# Designing a nanobody against a bacterial acyltransferase

The target is a bacterial acyltransferase, or possibly one domain of it.

Target sequence: MWRGLFINWLASSPLLVNPVRASLMRLYGIRTTTNGIRPGCYFAGRDVVIGADTFVNYRCFFDGSAPIRIGKKCGIGMEVLFCTSTHIMGSATERAGHVNPQPITVGDGCWIGARSVILPGVTIGDGCVIGAGAVVNKDCAPNGMYAGVPARRVKELPVED

Starting nanobody, numbered sequentially along the chain: EVQLQESGGGLVQAGGSLRLSCAASGRTALIDRMGWFRQAPGKEREFVAEIKWVSGYTYYADSVKGRFTISRDNAKNTVYLQMNSLKPEDTAVYYCAAEDQDSDGFNYWGQGTQVTVSS

Predicted starting complex, target first:
Amino acid sequence: MWRGLFINWLASSPLLVNPVRASLMRLYGIRTTTNGIRPGCYFAGRDVVIGADTFVNYRCFFDGSAPIRIGKKCGIGMEVLFCTSTHIMGSATERAGHVNPQPITVGDGCWIGARSVILPGVTIGDGCVIGAGAVVNKDCAPNGMYAGVPARRVKELPVED
Amino acid sequence: EVQLQESGGGLVQAGGSLRLSCAASGRTALIDRMGWFRQAPGKEREFVAEIKWVSGYTYYADSVKGRFTISRDNAKNTVYLQMNSLKPEDTAVYYCAAEDQDSDGFNYWGQGTQVTVSS
């Protein structure tokens, strides 16, 4: 659609400095106070909230067919996919049945590694680290390191300083 | 390894209320969801309610929807089942269950607590 050309072609341009890019994304309807969004990010929907002081690296994909909420002070690695689109499994003649989008929530202070995939309906608790290339198909309890395909909790992270 | 301990069962008259509790211990960070099942004499165990551990999303069997409420206390690693408007057909042994991140189904079970609803 025309609004998609605005956000995914114009605002995503590497010719823009980060604050200008963020301002154009806010005009599109992305709710955020951060200016730390790198070029090449794709927004298929507008129902995306990105918390303060969160950094979003190059070429991340925000499905947005259901709400995506990302907390504050997160580091989002390059090419992370937030996939909210899914289908109820259909018959052998059409496996992708009725659409069934599910929201994604990422808590505060998370570090999401490059090329990880966050699947529909996942909630990632505060202070989690998601390893690069992980496929997160289940909720992540706070302060854990999750890695692999499918992602599993592999390490407890310290909760205090 | 997760351990589950139910409490709160008992005898109650029809129309009454009970609250069941299930305390989880051990490696509770690995839990994906918790739930309640029940088994009446001579019947198969049936699903009652579940709650996702982190998100708090709940799901109920049609037979209890509107009457039962599942909830979680994060500080106590405890799940509750508030059962209102109890009927004689709710009489059963109620089991707490948990599913960890590595299973495709509930793989931890409590010992069960008896709920009896008299007419």

All structures and effects on binding described here are computed predictions, not laboratory measurements.

## Leu30Phe, Lys52Gly and Ser103Gly

Problem: Is the Leu30Phe, Lys52Gly, Ser103Gly design predicted to bind less well than the starting nanobody, the current lead?

Solution: Yes, less well. In the lead, Leu30 rests against the target's Arg153, Lys52 grazes its Asp139, and Ser103 makes a backbone hydrogen bond to its Lys138. The variant cannot be placed reliably. The new glycines may loosen the binding loops, but no swap can be singled out.

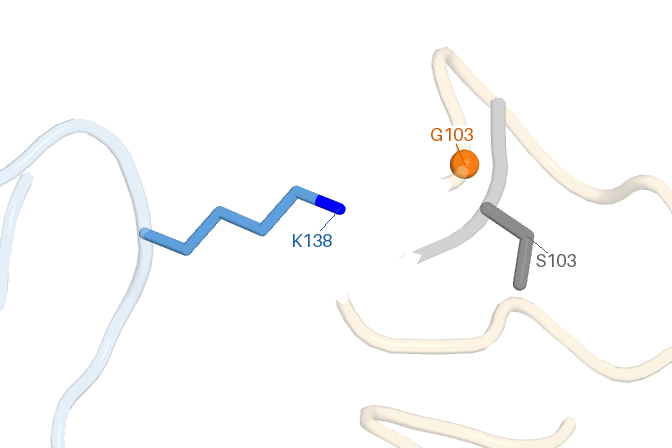
Ser103Gly near Lys138, with the old side chain in gray, the new one in orange and target residues in blue. Throughout, dashed lines are the polar contacts of just the one model drawn; the discussion ignores those that don't recur across predictions.

## Leu30Gly, Ser55Leu and Asp100Glu

Problem: Is the Leu30Gly, Ser55Leu, Asp100Glu design predicted to bind more tightly than the current lead?

Solution: No, less tightly. The lead's Ser55 touches the target's Thr123 and hydrogen-bonds to its Asp139, while Asp100 makes a backbone bond to the target's Lys138. No dependable pose emerges for the variant. Leucine lacks serine's hydroxyl, and glycine leaves no side chain for the target's Arg153, so either could contribute.

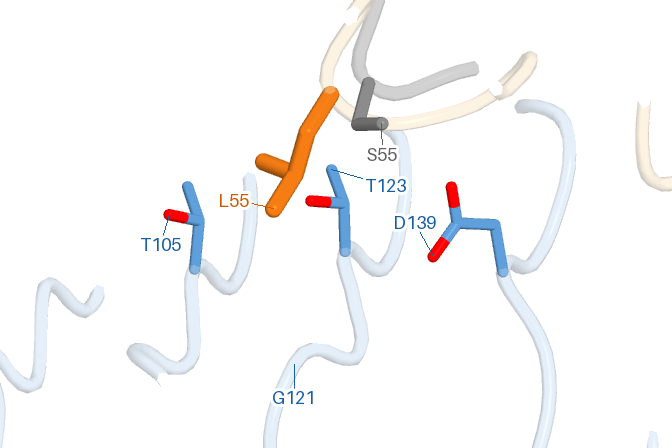
Ser55Leu near the target's Thr123 and Asp139, with the variant laid onto the earlier pose.

## Leu30Ala and Val54Asp

Problem: Are Leu30Ala and Val54Asp expected to increase affinity for the target?

Solution: No; a decrease is expected, and the docking becomes uncertain. The lead's Val54, in CDR2, nestles against target residues Thr123, Asp139, Cys140 and Ala141. Aspartate would bring a negative charge beside Asp139, a plausible penalty, although shortening the binder's Leu30 may also matter.

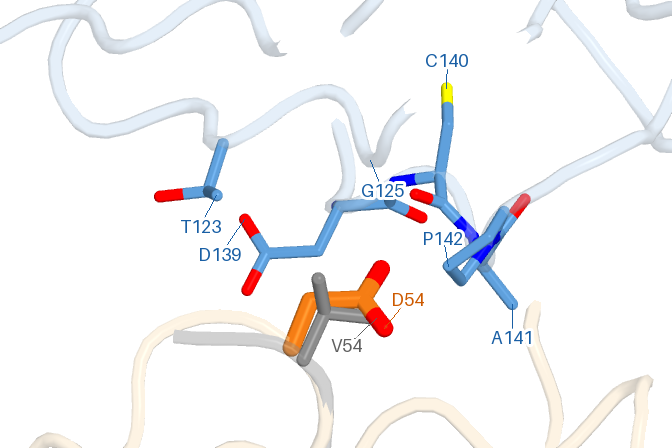
Val54Asp near the target's Thr123, Asp139, Cys140 and Ala141, with the variant laid onto the earlier pose.

## Ala29Ser, Asp32Tyr and Gln101His

Problem: Is the Ala29Ser, Asp32Tyr, Gln101His design predicted to bind less well than the current lead?

Solution: No, it is predicted to bind better and becomes the lead. In CDR1, Ala29 touched the target's Arg153, whereas Ser29 hydrogen-bonds to its Glu156. Tyr32 extends the old aspartate's contact with the target's Lys138 to Asp139 as well.

In CDR3, His101 keeps glutamine's backbone bond to Lys138 but gives up its contacts with the target's Arg152 and Arg153. It instead lies against Lys138 and the target's Tyr146 and bonds to the Asp139 backbone. The binder's Asp102 gains packing on Arg152, while its Asp100 loses the bond to Lys138. Rings may suit this surface, but the credit belongs to the swaps as a group.

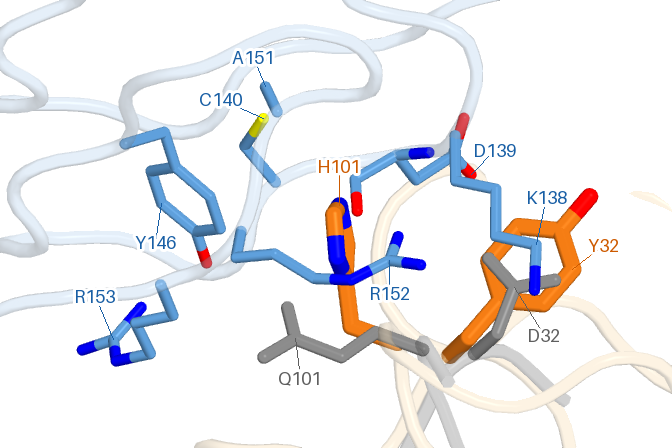
Gln101His and Asp32Tyr near the target's Lys138, Asp139, Tyr146 and Arg152.

## Lys52Ser, Ser55Asn and Asp104Asn

Problem: Is the Lys52Ser, Ser55Asn, Asp104Asn design predicted to bind more tightly than the current lead?

Solution: No, far less tightly. The lead's Ser55 hydrogen-bonds to the target's Asp139, with Lys52 brushing Gly121 and Asp139, and Asp104 brushing Lys138. The variant finds no convincing position. Removing charges that face opposite charges on the target may hurt, as may replacing the small serine.

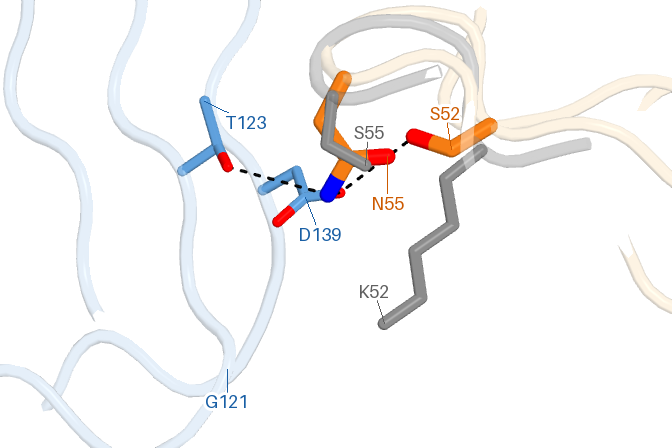
Ser55Asn and Lys52Ser near the target's Gly121, Thr123 and Asp139.

## Ser29Leu, Leu30Ser and Gly105Asp

Problem: Are Ser29Leu, Leu30Ser and Gly105Asp expected to increase affinity?

Solution: No; a large decrease is expected, with no trustworthy pose. Leucine cannot reproduce Ser29's side-chain bond to the target's Glu156, and serine offers the target's Arg153 less surface than Leu30 does. The binder's Gly105 has no steady target contact, so any effect there may come through loop shape.

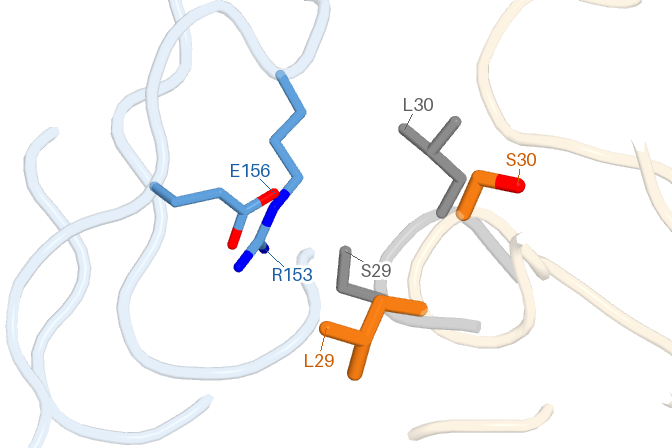
Ser29Leu and Leu30Ser near the target's Arg153 and Glu156.

## Tyr32Val and His101Ala

Problem: Is the Tyr32Val, His101Ala design predicted to bind less well than the current lead?

Solution: Yes, much less well. Both swaps remove rings that lie against the target's Lys138, and alanine also lacks histidine's hydrogen-bonding side chain. The placement becomes unreliable, perhaps because the smaller residues leave this patch uncovered.

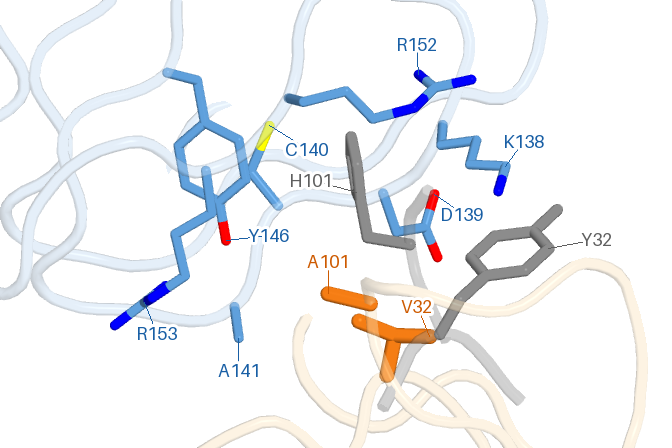
His101Ala and Tyr32Val near the target's Lys138, Asp139 and Tyr146.

## His101Asp

Problem: Is the His101Asp design predicted to bind more tightly than the current lead?

Solution: No, far less tightly, and it has no well-defined pose. An acid might seem a good partner for the target's Lys138. However, aspartate has no ring to lay against Lys138 and Tyr146, and its charged side chain cannot donate a hydrogen bond to the target's Asp139 backbone. Shape and hydrogen bonding seem to matter more here than an opposite charge.

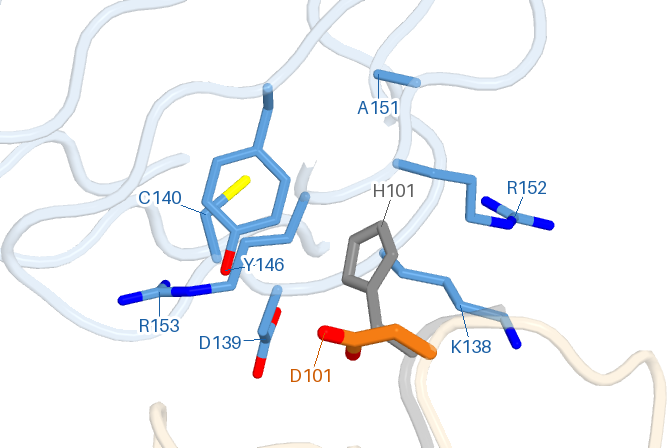
His101Asp near the target's Lys138, Asp139 and Tyr146.

## Asp102Asn

Problem: Is Asp102Asn expected to increase affinity?

Solution: Yes, an increase is expected, and this design takes the lead. Asp102 formed a salt bridge with the target's Arg152. Asn102 gives that up but stays against Arg152, makes a backbone hydrogen bond to it, and bonds to the backbone of the target's Arg153. The binder's His101 now reaches Arg152 too. The neutral amide, which can both donate and accept hydrogen bonds, may settle against this strand more easily than a charged group.

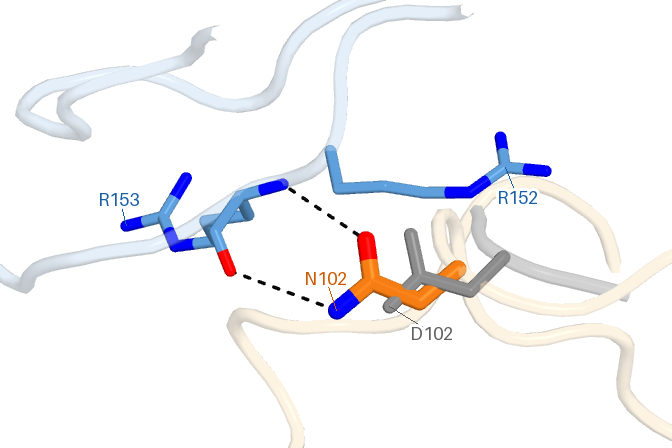
Asp102Asn beside the target's Arg152 and Arg153.

## Ser29Phe

Problem: Is the Ser29Phe design predicted to bind less well than the current lead?

Solution: Yes, less well. Phe29 leans on the target's Glu156 where serine made a hydrogen bond, and the binder's Leu30 loses contact with the target's Arg153. A bulky nonpolar ring is probably a poor partner for the carboxylate and may displace its neighbor.

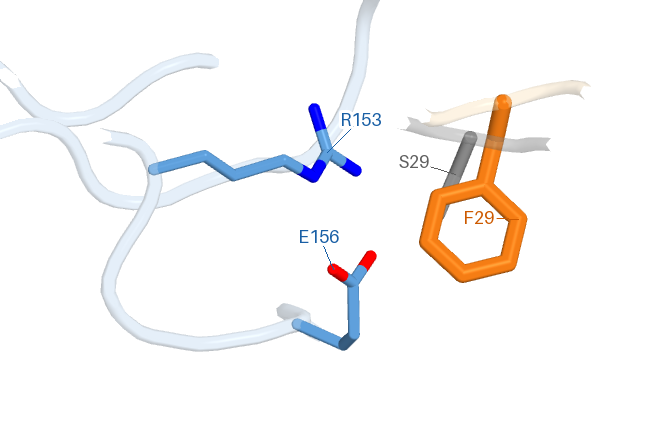
Ser29Phe near the target's Arg153 and Glu156.

## Leu30Tyr and Ser103Tyr

Problem: Is the Leu30Tyr, Ser103Tyr design predicted to bind more tightly than the current lead?

Solution: Yes, more tightly, and both swaps are carried forward. Tyr30 rests on the target's Arg153 as leucine did, and Tyr103 keeps serine's backbone bond to the target's Lys138. The unchanged contacts do not explain the gain. An aromatic face can pair well with arginine, but either tyrosine could be responsible.

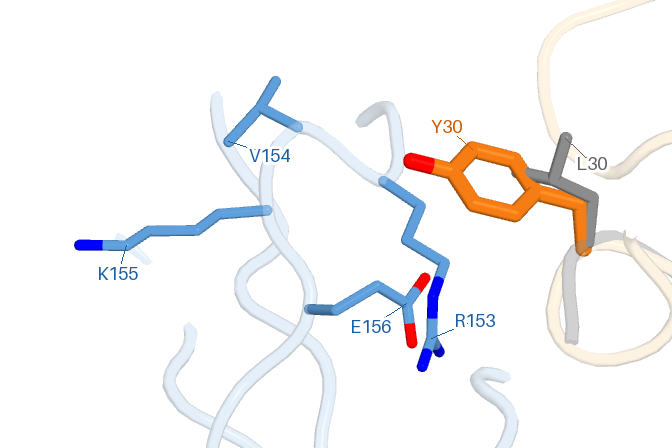
Leu30Tyr beside the target's Arg153, Val154, Lys155 and Glu156.

## Tyr30Leu and Asn102Asp

Problem: Are Tyr30Leu and Asn102Asp expected to increase affinity?

Solution: No; a large decrease is expected. Leu30 still touches the target's Arg153, and Asp102 keeps its packing and backbone bond with the target's Arg152. However, position 102 loses its bond to the Arg153 backbone, and the binder's His101 no longer lies against Arg152. This suggests a looser fit along the strand, without separating the two swaps.

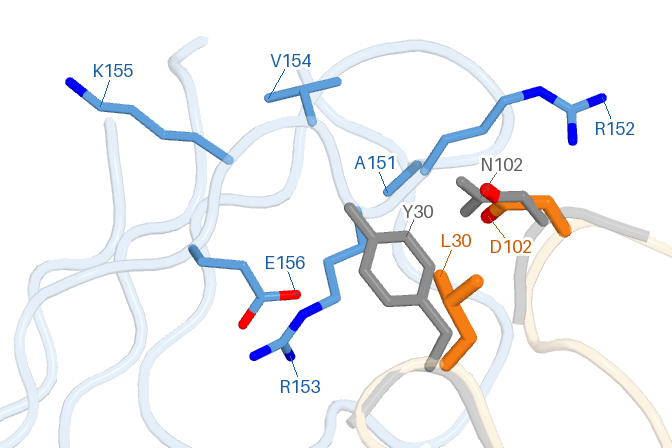
Asn102Asp and Tyr30Leu near the target's Arg152 and Arg153.

## Tyr32Phe

Problem: Is the Tyr32Phe design predicted to bind less well than the current lead?

Solution: Yes, less well. Phe32 meets the target's Lys138 and Asp139 just as tyrosine does, so the contacts leave the loss unexplained. Only the hydroxyl is removed, which suggests that a polar tip suits these charged neighbors.

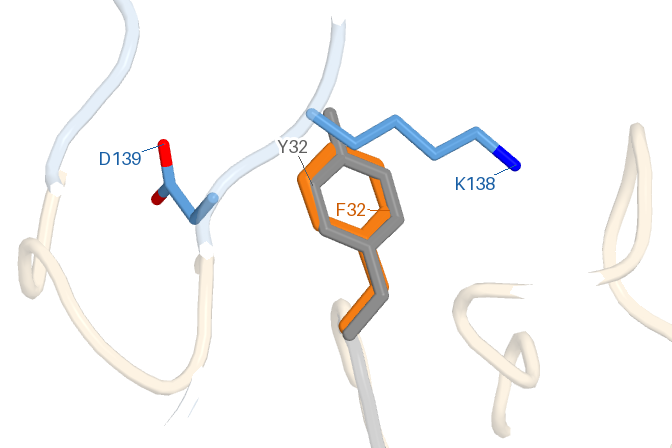
Tyr32Phe beside the target's Lys138 and Asp139.

## Tyr30Gly, His101Tyr and Tyr103Ser

Problem: Is the Tyr30Gly, His101Tyr, Tyr103Ser design predicted to bind more tightly than the current lead?

Solution: No, far less tightly. Gly30 only skims the target's Arg153, while Ser103 retains the backbone bond to its Lys138. Tyr101 spreads further than histidine, onto the target's Cys140 and Arg153, but lacks the bond to the Asp139 backbone. The binder also loses Asn102's backbone bond to Arg152 and a salt bridge from Asp104 to Lys138. Broader packing apparently cannot offset these combined losses.

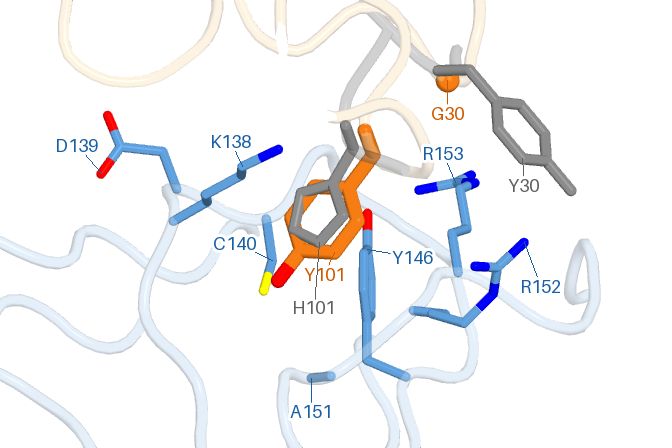
His101Tyr and Tyr30Gly near the target's Lys138, Asp139, Tyr146, Arg152 and Arg153.

## Asn102Asp

Problem: Is Asn102Asp alone expected to increase affinity?

Solution: No; a large decrease is expected. Asp102 keeps asparagine's contacts with the target's Arg152 and Arg153, but the binder's His101 again loses its packing on Arg152. That modest change hardly explains so large a drop. Holding a charge against the strand may be costly, and this swap could by itself account for the decline seen when it accompanies Tyr30Leu.

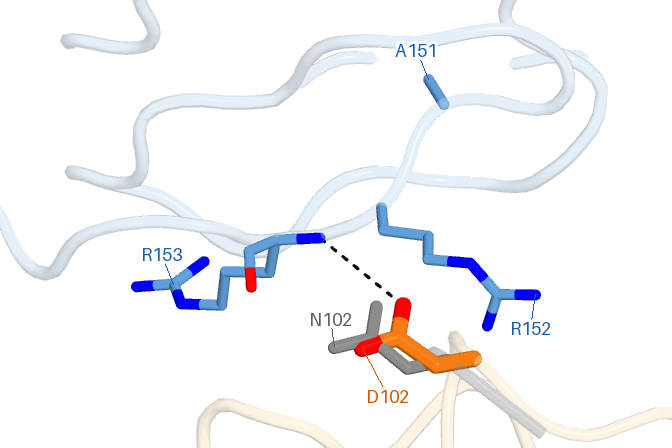
Asn102Asp near the target's Ala151, Arg152 and Arg153.

## Tyr30Ser and His101Gln

Problem: Is the Tyr30Ser, His101Gln design predicted to bind less well than the current lead?

Solution: Yes, much less well, and its position on the target is uncertain. The swaps remove one ring from the target's Arg153 and another from its Lys138, Tyr146 and Arg152. Glutamine can still form hydrogen bonds, so lost ring packing is a plausible cause, at either site or both.

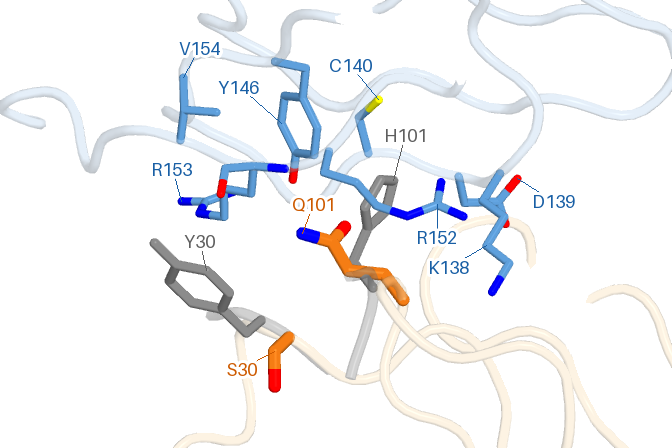
His101Gln and Tyr30Ser near the target's Lys138, Tyr146, Arg152 and Arg153.

## Asn102Asp and Tyr103Gly

Problem: Is the Asn102Asp, Tyr103Gly design predicted to bind more tightly than the current lead?

Solution: No, far less tightly, with no credible docking. In the lead, these residues tie CDR3 to the target's Arg152, Arg153 and Lys138. Asp102 is already unfavorable alone, and a flexible glycine beside it may further unsettle the loop.

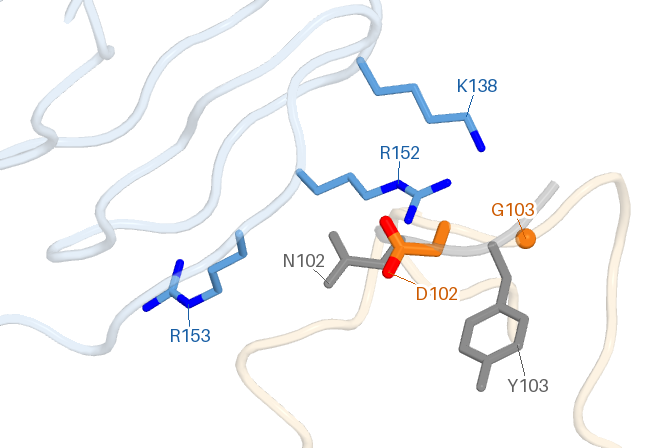
Asn102Asp and Tyr103Gly near the target's Lys138, Arg152 and Arg153.

## Ser29Leu, Asn102Asp and Tyr103Ser

Problem: Are Ser29Leu, Asn102Asp and Tyr103Ser expected to increase affinity?

Solution: No; a large decrease is expected. Leu29 only grazes the target's Ala141 and Glu156, and the binder's Tyr30 takes over the hydrogen bond to Glu156. Asp102 trades asparagine's hydrogen bonds along the strand for a salt bridge with the target's Arg152. Ser103 keeps the backbone bond to the target's Lys138, but the binder's Asp104 loses its salt bridge there. The Arg152 pairing again seems a poor exchange, though the other swaps may share the cost.

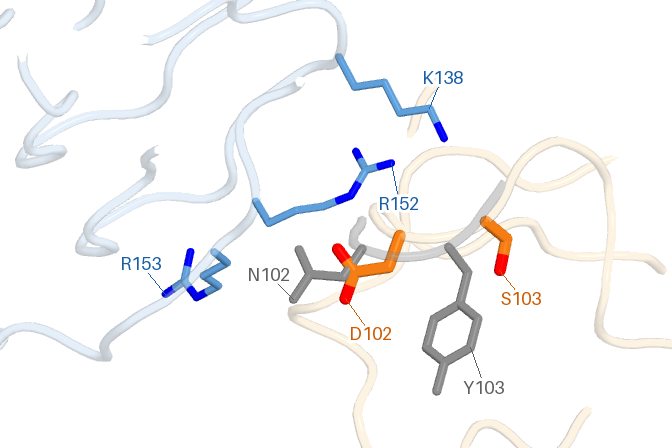
Asn102Asp and Tyr103Ser near the target's Lys138, Arg152 and Arg153.

## What this target wants from a binder

The best design overall carries Ala29Ser, Leu30Tyr, Asp32Tyr, Gln101His, Asp102Asn and Ser103Tyr. It is predicted to bind far better than the starting nanobody, with moderate confidence in the modelled interface.

Its sequence: EVQLQESGGGLVQAGGSLRLSCAASGRTSYIYRMGWFRQAPGKEREFVAEIKWVSGYTYYADSVKGRFTISRDNAKNTVYLQMNSLKPEDTAVYYCAAEDHNYDGFNYWGQGTQVTVSS

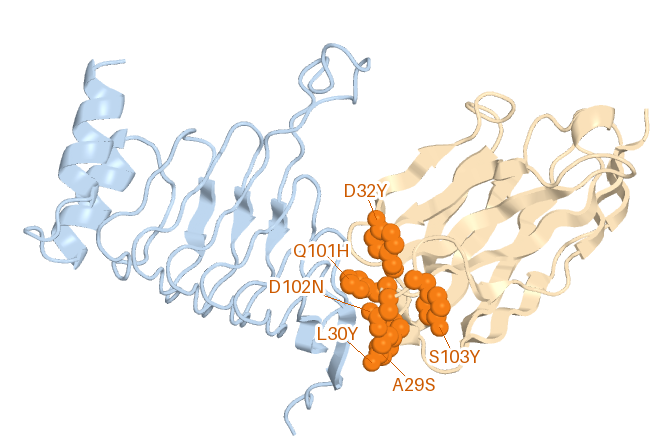
The whole final complex, with the target pale blue, the binder pale orange and side chains that differ from the start as orange spheres.

The predictions favor a CDR3 that spans the target's Lys138 and Arg152. The clearest preferences are histidine at binder position 101, for ring packing and a bond to the Asp139 backbone, and neutral asparagine at 102. The binder's Glu99 and Asp104 form salt bridges with Lys138, while Tyr103 bonds to it through the backbone.

In CDR1, the predictions favor small, polar Ser29 facing the target's Glu156, and Tyr32, hydroxyl included, against its Lys138 and Asp139. Tyr30 covers the target's Arg153, though its benefit is not separated from Tyr103's. In CDR2, Val54 rests on the target's Thr123, Asp139 and Ala141, and Ser55 bonds to Asp139; both are changed only alongside other swaps, so the case for keeping them is less direct.

The predictions disfavor aspartate at 101 or 102 despite the nearby positive charges, as well as phenylalanine at 29 or 32. Combinations that put very small residues at 30 or glycine at 103 also fare poorly.